The target is an SRPBCC family protein from Pseudomonadota.

Target sequence: MSCDTAFIRVRRSADEVFAFMADPANMSLWSFGTWRTEIDSAGLVRGTSIKDGAETYVRVEAHPEQRLIDYHVGTTPGSLSARIFGRVTPEAVFGDGLGTGLALTVFRTAEMDDARWESLIAAHRVELDIVKSALETGHDHRNA

Starting minibinder sequence: SNKELKKEFIKLIKFILKYNGSDDVVKKAMKIHAKAFFKYHSDDDDDDDDELEDLMDLIDDFD

Co-folded model of the target and the binder:
Amino acid sequence: MSCDTAFIRVRRSADEVFAFMADPANMSLWSFGTWRTEIDSAGLVRGTSIKDGAETYVRVEAHPEQRLIDYHVGTTPGSLSARIFGRVTPEAVFGDGLGTGLALTVFRTAEMDDARWESLIAAHRVELDIVKSALETGHDHRNA
Amino acid sequence: SNKELKKEFIKLIKFILKYNGSDDVVKKAMKIHAKAFFKYHSDDDDDDDDELEDLMDLIDDFD
């Protein structure tokens, strides 16, 4: 499997969900790879993984008209790749009253063995639950 | 510190379980990450093994 998409419904507007996902300052709220962050003046995120303390660099490239967010991810600032993206779909597309759709897609690269790949796609499912709870309740685990 | 990170992780899992409930796909994902998290922050203490087992039981039992 070279691609995975995790999906969740969020009872907030598409604009709210998109703004939350597109803001680099929110990544430490939901993203396991950037649980502690420093963000430079150009918007580059340097984060520390909750799982193993490893540094991860992320540049968030937002496309508001498409409600698409490209996450350029790498272990150094000079080696980022856009292998993760988010897509936000308004509730009206579904018509069922269950809220905005949020999809998070990742592409498997050749160096990822099965264990690393399974860990990565599982993380996205937990991360989306975090996003849902943060948006719908205002919960922020970074606050004591 | 690793002790603080473990507490934050457990607190987060408990909150998500209470808010979103017991989707089996999410529970499985939580267990995968709990195992990885405790392995990388382990100090080879029997208490760490007990803490992980307690968290795994919490995830399985929540409904």

All structures and binding changes here are computed predictions, not lab measurements.

## Mutant 1: E8K/F15L

Binder residues E8 and F15 sit in helix 1 of the starting design, our first baseline, which cannot be placed confidently on the target. How would E8K/F15L change engagement?

Prediction: Engagement weakens. There is still no reliable pose, so contacts cannot explain why.

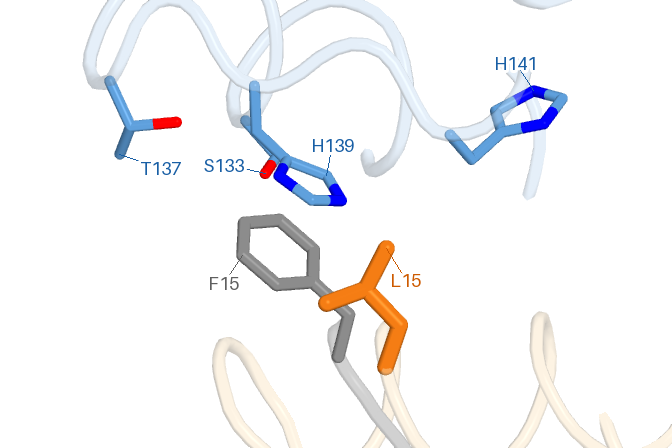
F15L near target S133, T137 and H139, with the old side chain gray, the new one orange and target residues blue. These views use one predicted model apiece and draw its polar contacts as dashes; some don't hold up in repeat predictions, and the text doesn't count them.

## Mutant 2: E8F/H33V

E8F/H33V makes two polar positions hydrophobic, one in each binder helix, neither with reliable contacts so far. Does it bind more poorly than the baseline?

Prediction: No, it binds far more strongly and becomes the baseline. Binder F8 packs against target I50 and H141, and binder V33 against target F32, A122 and A123. Burying these largely nonpolar patches plausibly anchors both helices, though neither mutation can be credited alone.

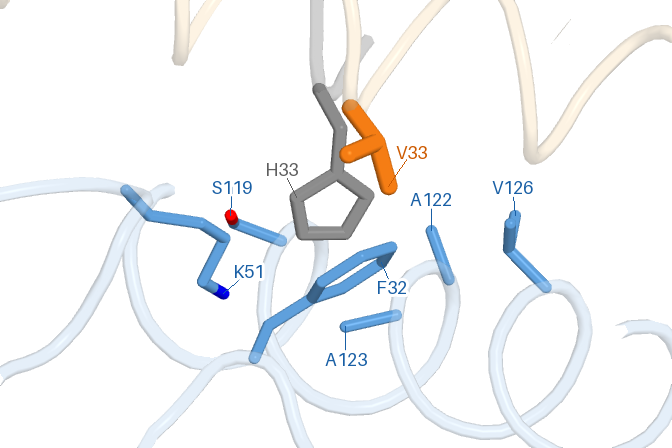
H33V beside target F32, A122, A123 and V126.

## Mutant 3: Y19N/S22K

Binder Y19, in helix 1, lies against target S133, E136 and T137, hydrogen bonding to E136. In the binder's loop, S22 hydrogen bonds to target D129. What does Y19N/S22K do to recognition?

Prediction: Recognition suffers badly. N19 only grazes target S133 and T137, K22 finds no steady partner, and binder F8 leaves target I50. A new hydrogen bond from binder N20 to target S133 apparently cannot compensate.

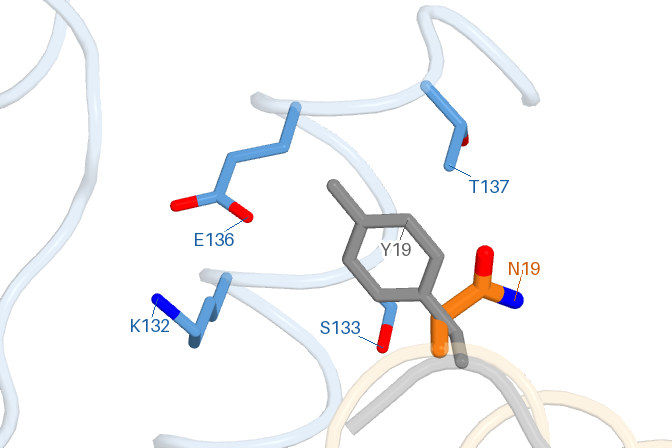
Y19N beside target S133, E136 and T137.

## Mutant 4: L5F/L12S

In binder helix 1, L5 rests on target I50, and L12 on target I130 and H141. Would L5F/L12S make binding weaker or stronger?

Prediction: Much weaker, most likely. The binder no longer docks confidently. Serine may strip away a hydrophobic anchor, though the bulkier F5 could also contribute.

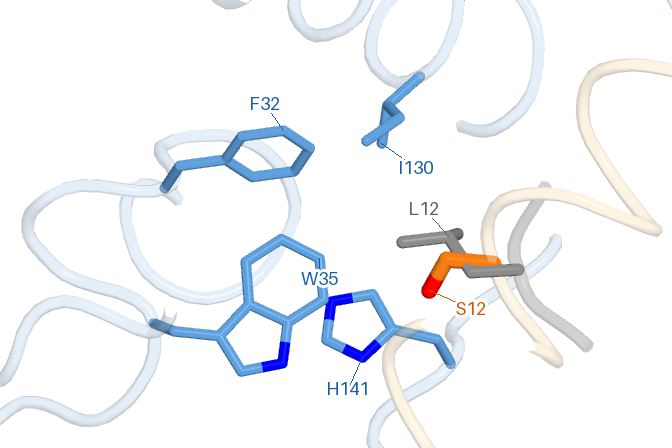
L12S among target F32, W35, I130 and H141.

## Mutant 5: L5F/V33A/A36G

Binder L5 touches target I50, V33 sits against target F32, A122 and A123, and A36 skims target K51 and S119. Is L5F/V33A/A36G likely to harm binding?

Prediction: Yes, severely. No dependable pose remains. Alanine may underfill the nonpolar patch and glycine may loosen helix 2, but L5F, shared with the previous mutant, is also a suspect.

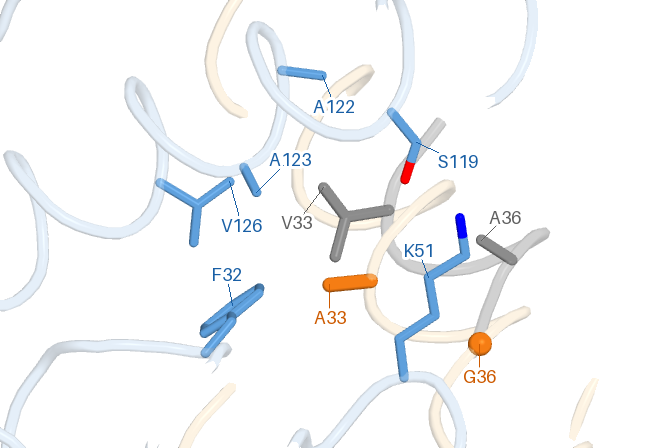
V33A/A36G near target F32, K51, S119, A122 and A123.

## Mutant 6: L5Y/V26S/I32Y

Binder L5 contacts target I50. In helix 2, V26 brushes target R125 and D129, while I32 leans on target E118 and A122. Would I regret ordering L5Y/V26S/I32Y?

Prediction: Probably; binding gets worse. Binder Y5 hydrogen bonds to target R36, and Y32 to the backbone of target A115, while S26 only grazes target D129. Binder positions 5 and 8 both lose target I50, and binder N20 loses its packing against target D129, which may outweigh the new bonds.

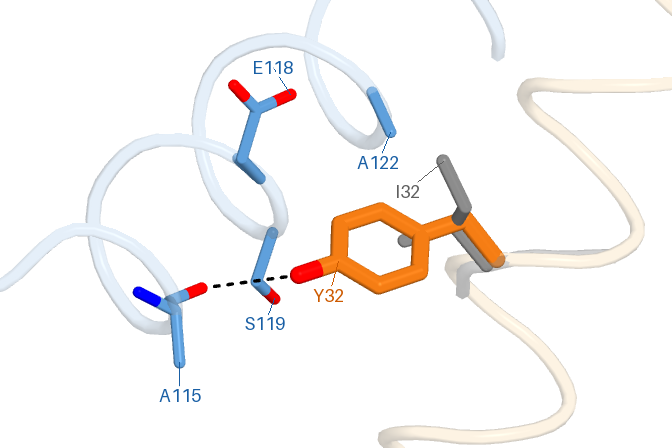
I32Y beside target A115, E118, S119 and A122.

## Mutant 7: S22P

The binder's loop residue S22 hydrogen bonds to target D129. How would S22P change engagement?

Prediction: Engagement weakens sharply, and the binder's placement becomes uncertain. Proline cannot donate a hydrogen bond and restricts the backbone, so it may both remove the contact and distort the turn between the helices.

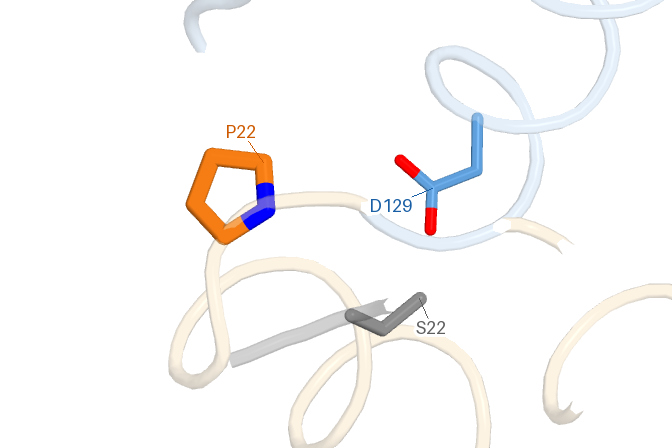
S22P laid onto the baseline's pose, beside target D129.

## Mutant 8: F8I

Binder F8 packs against target I50 and H141. Suppose a colleague expects F8I to bind more poorly: is that so?

Prediction: No, it binds more strongly and is the new baseline. I8 makes only glancing contact with target H141, and binder L5 loses its packing on target I50. The contacts do not explain this gain.

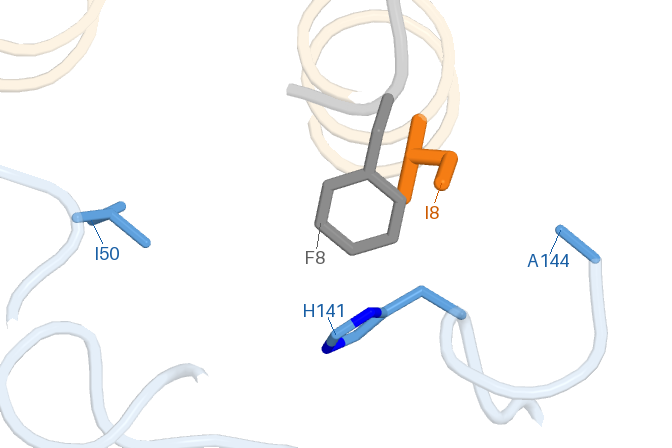
F8I near target I50, H141 and A144.

## Mutant 9: V26S/A36D/Y40F

Along binder helix 2, V26 grazes target D129, A36 skims target K51 and S119, and Y40 covers target K51, D52 and G53. How does V26S/A36D/Y40F affect recognition?

Prediction: Recognition improves, and all three mutations carry forward. S26 hydrogen bonds to target D129 and D36 to target S119, while F40 keeps the ring's packing. Binder D23 gains a salt bridge to target R125, and binder V33 replaces M30 against target V126. Giving polar neighbors polar partners may help, although V26S also appeared in the weaker mutant 6.

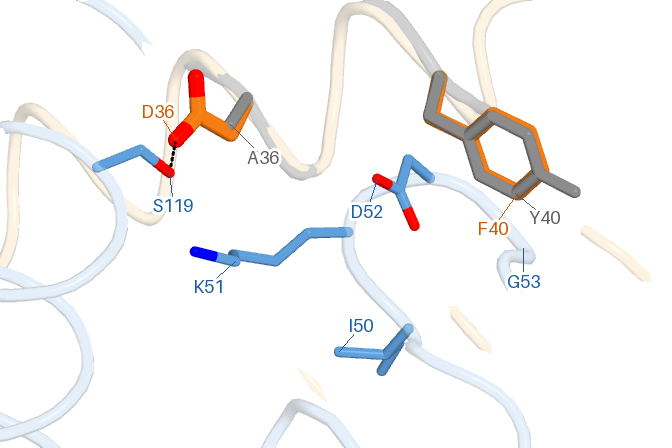
A36D/Y40F beside target K51, D52, G53 and S119.

## Mutant 10: S26L/A29I/F40Q

Binder S26 bonds to target D129, A29 nestles against target A122 and R125, and F40 covers target K51 through G53. Would S26L/A29I/F40Q bind more weakly or more strongly?

Prediction: Far more weakly, most likely, with no trustworthy pose. A lost hydrogen bond, crowding at position 29 and removal of the aromatic ring are all plausible causes.

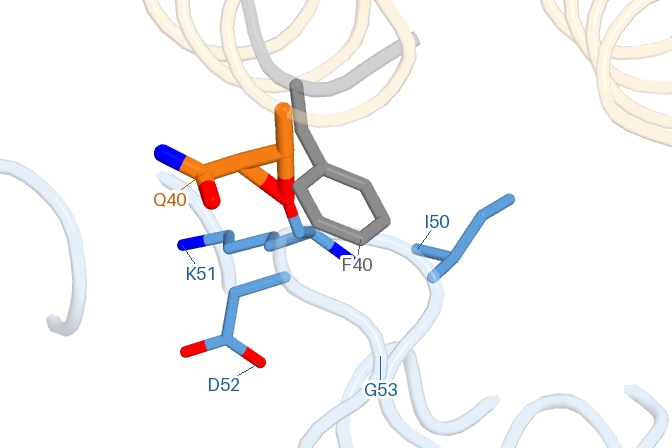
F40Q beside target K51, D52 and G53.

## Mutant 11: V33F/F40L

Binder V33 fits among target F32, A122, A123 and V126, while F40 spans target K51 through G53. Is V33F/F40L likely to be harmful?

Prediction: Yes, very. F33 retains only target F32 and A123, and L40 only target K51. Binder D36 gains a salt bridge to that lysine, but binder F15 loses target T137 and D23 loses target R125. An oversized residue at 33 may shift the binder.

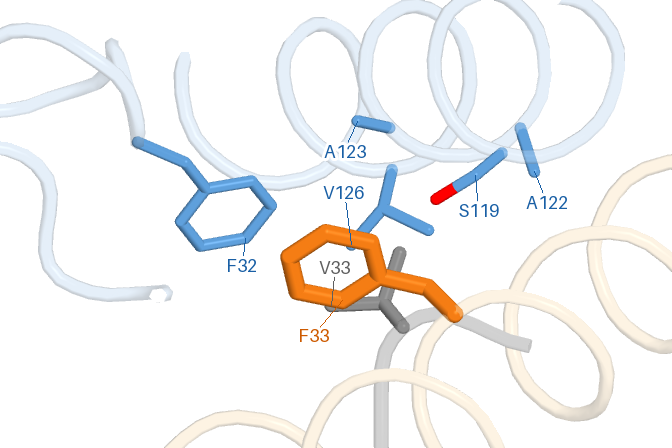
V33F among target F32, A122, A123 and V126.

## Mutant 12: I8A/F9V/M30N

These binder residues make only light contact: I8 with target W35 and H141, F9 with target F32 and I50, and M30 with target V126 and D129. Would I regret ordering I8A/F9V/M30N?

Prediction: Probably; binding gets much worse. A8 and V9 have no steady contacts, while N30 keeps its faint ones. Binder L12, F15 and D23 lose target H141, T137 and R125, respectively. The larger hydrophobic residues may have been holding their neighbors in place.

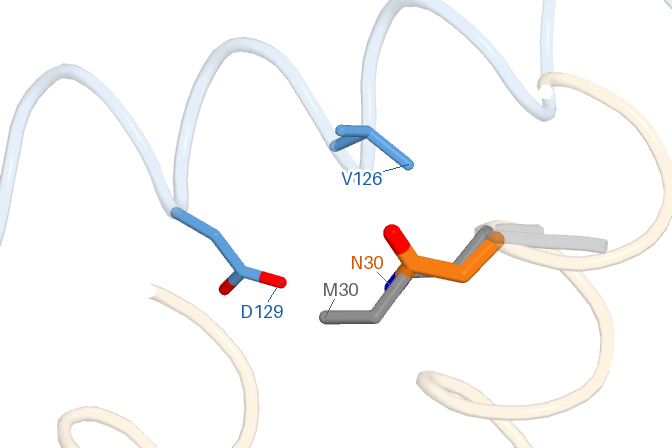
M30N near target V126 and D129.

## Mutant 13: V33L/F40Y

Binder V33 meets target F32, A122, A123 and V126, and F40 lies along target K51 through G53. What would V33L/F40Y do to engagement?

Prediction: Engagement weakens. L33 loses target A122, Y40 loses target G53, and binder F15 leaves target T137. Binder L12 gains target F32, and binder D36 and H41 bond to target K51, but these gains may not offset a poorer fit along helix 2.

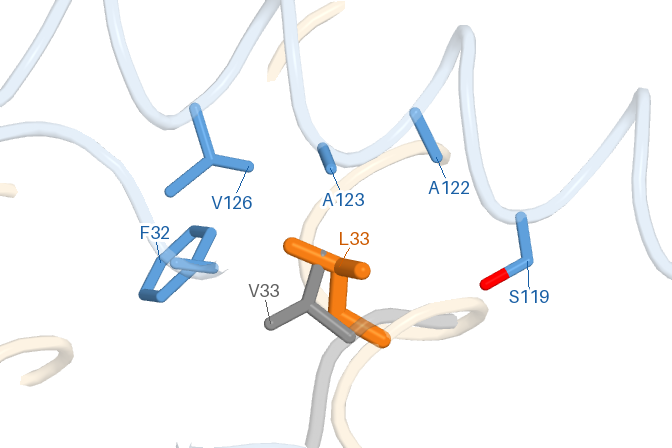
V33L among target F32, A122, A123 and V126.

## Mutant 14: L12Y/I16T

In helix 1, binder L12 packs against target W35, I130 and H141, and I16 against target D129 and I130. Is it true that L12Y/I16T binds more poorly?

Prediction: Yes, far more poorly. Y12 keeps those partners and adds a hydrogen bond to the backbone of target L29, but T16 loses target I130. This patch seems to prefer aliphatic side chains over polar ones.

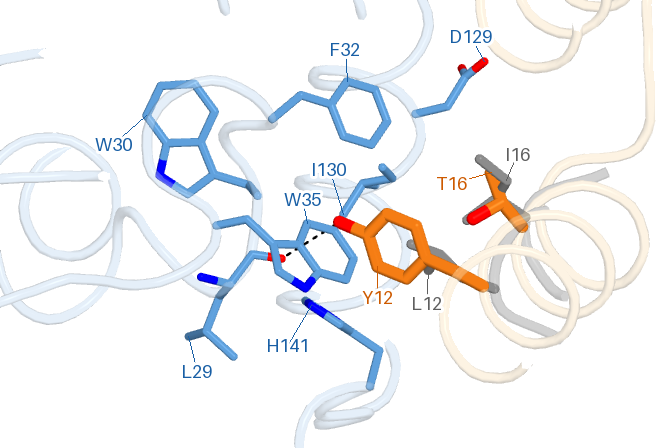
L12Y/I16T near target L29, W35, D129, I130 and H141.

## Mutant 15: D23Q/F40Y

Binder loop residue D23 forms a salt bridge with target R125, and F40 rests on target K51 through G53. What is the effect of D23Q/F40Y on recognition?

Prediction: Recognition suffers. Q23 merely brushes target R11 and K132. Y40 hydrogen bonds to the backbone of target D52 but loses G53. Either the missing charge or the altered ring packing could be responsible.

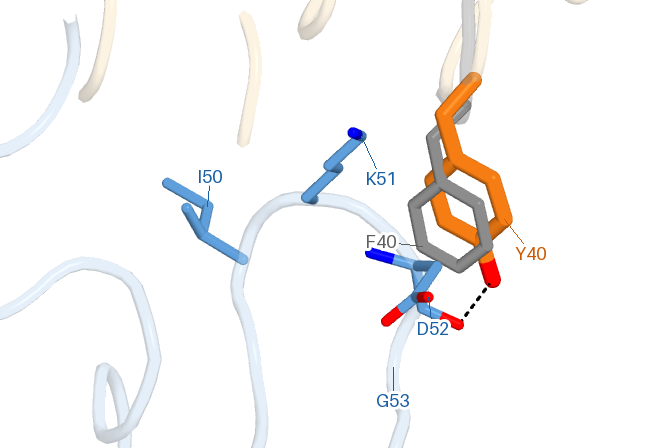
F40Y beside target K51, D52 and G53.

## Mutant 16: L5E/F37V

In the current baseline, binder L5 in helix 1 and F37 in helix 2 both touch target I50. Would L5E/F37V make binding weaker or stronger?

Prediction: Stronger, most likely, and both mutations are kept. E5 hydrogen bonds to target W35 and forms a salt bridge with target R36, while V37 packs against target I50 and K51. Binder I8 settles onto target W35 and H141, and F9 onto target F32. Charge pairing and closer helix 1 packing plausibly outweigh binder D23 losing target R125 and V33 losing target V126.

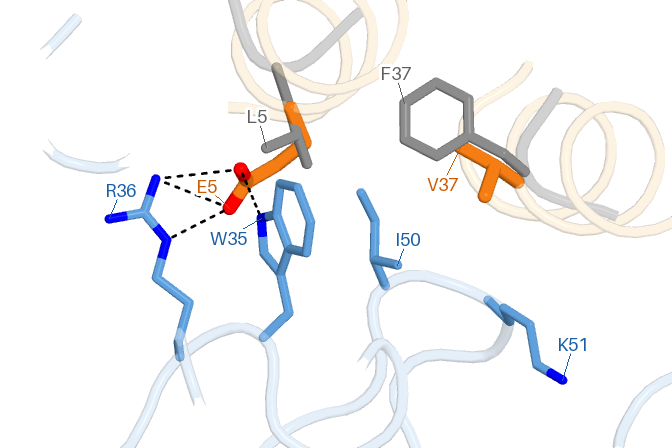
L5E/F37V beside target W35, R36, I50 and K51.

## What this target wants

The best design is mutant 16, predicted to bind far better than the start, with a confidently modelled interface. It carries L5E/E8I/V26S/H33V/A36D/F37V/Y40F.

Final sequence: SNKEEKKIFIKLIKFILKYNGSDDVSKKAMKIVAKDVFKFHSDDDDDDDDELEDLMDLIDDFD

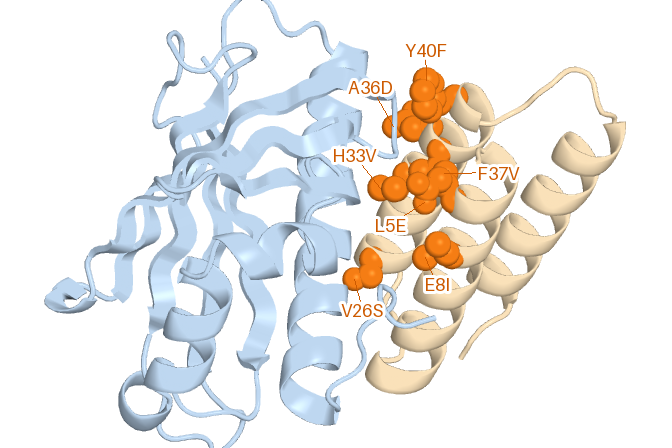
The final complex, with the target pale blue, the binder pale orange and side chains that differ from the start as orange spheres.

The predictions favor a hydrophobic center with carefully sized side chains. Binder I8, F9, L12 and I16 cover the surface around target F32, W35, I130 and H141, with isoleucine preferred to phenylalanine at 8. On helix 2, they favor valine at 33 against target F32, A122 and A123, with V37 and F40 along target I50 through G53.

Around that center, they favor matched polar partners: binder E5 with target W35 and R36, Y19 with target E136, N20 with target D129, and D36 with target S119.

The predictions disfavor proline at binder position 22. Less certainly, since these mutations came in combinations, they disfavor polar residues at 12 and 16, shrinking 8 and 9 further, resizing V33, and replacing Y19 or F40. An added hydrogen bond often fails to improve predicted binding when packing is lost along with it.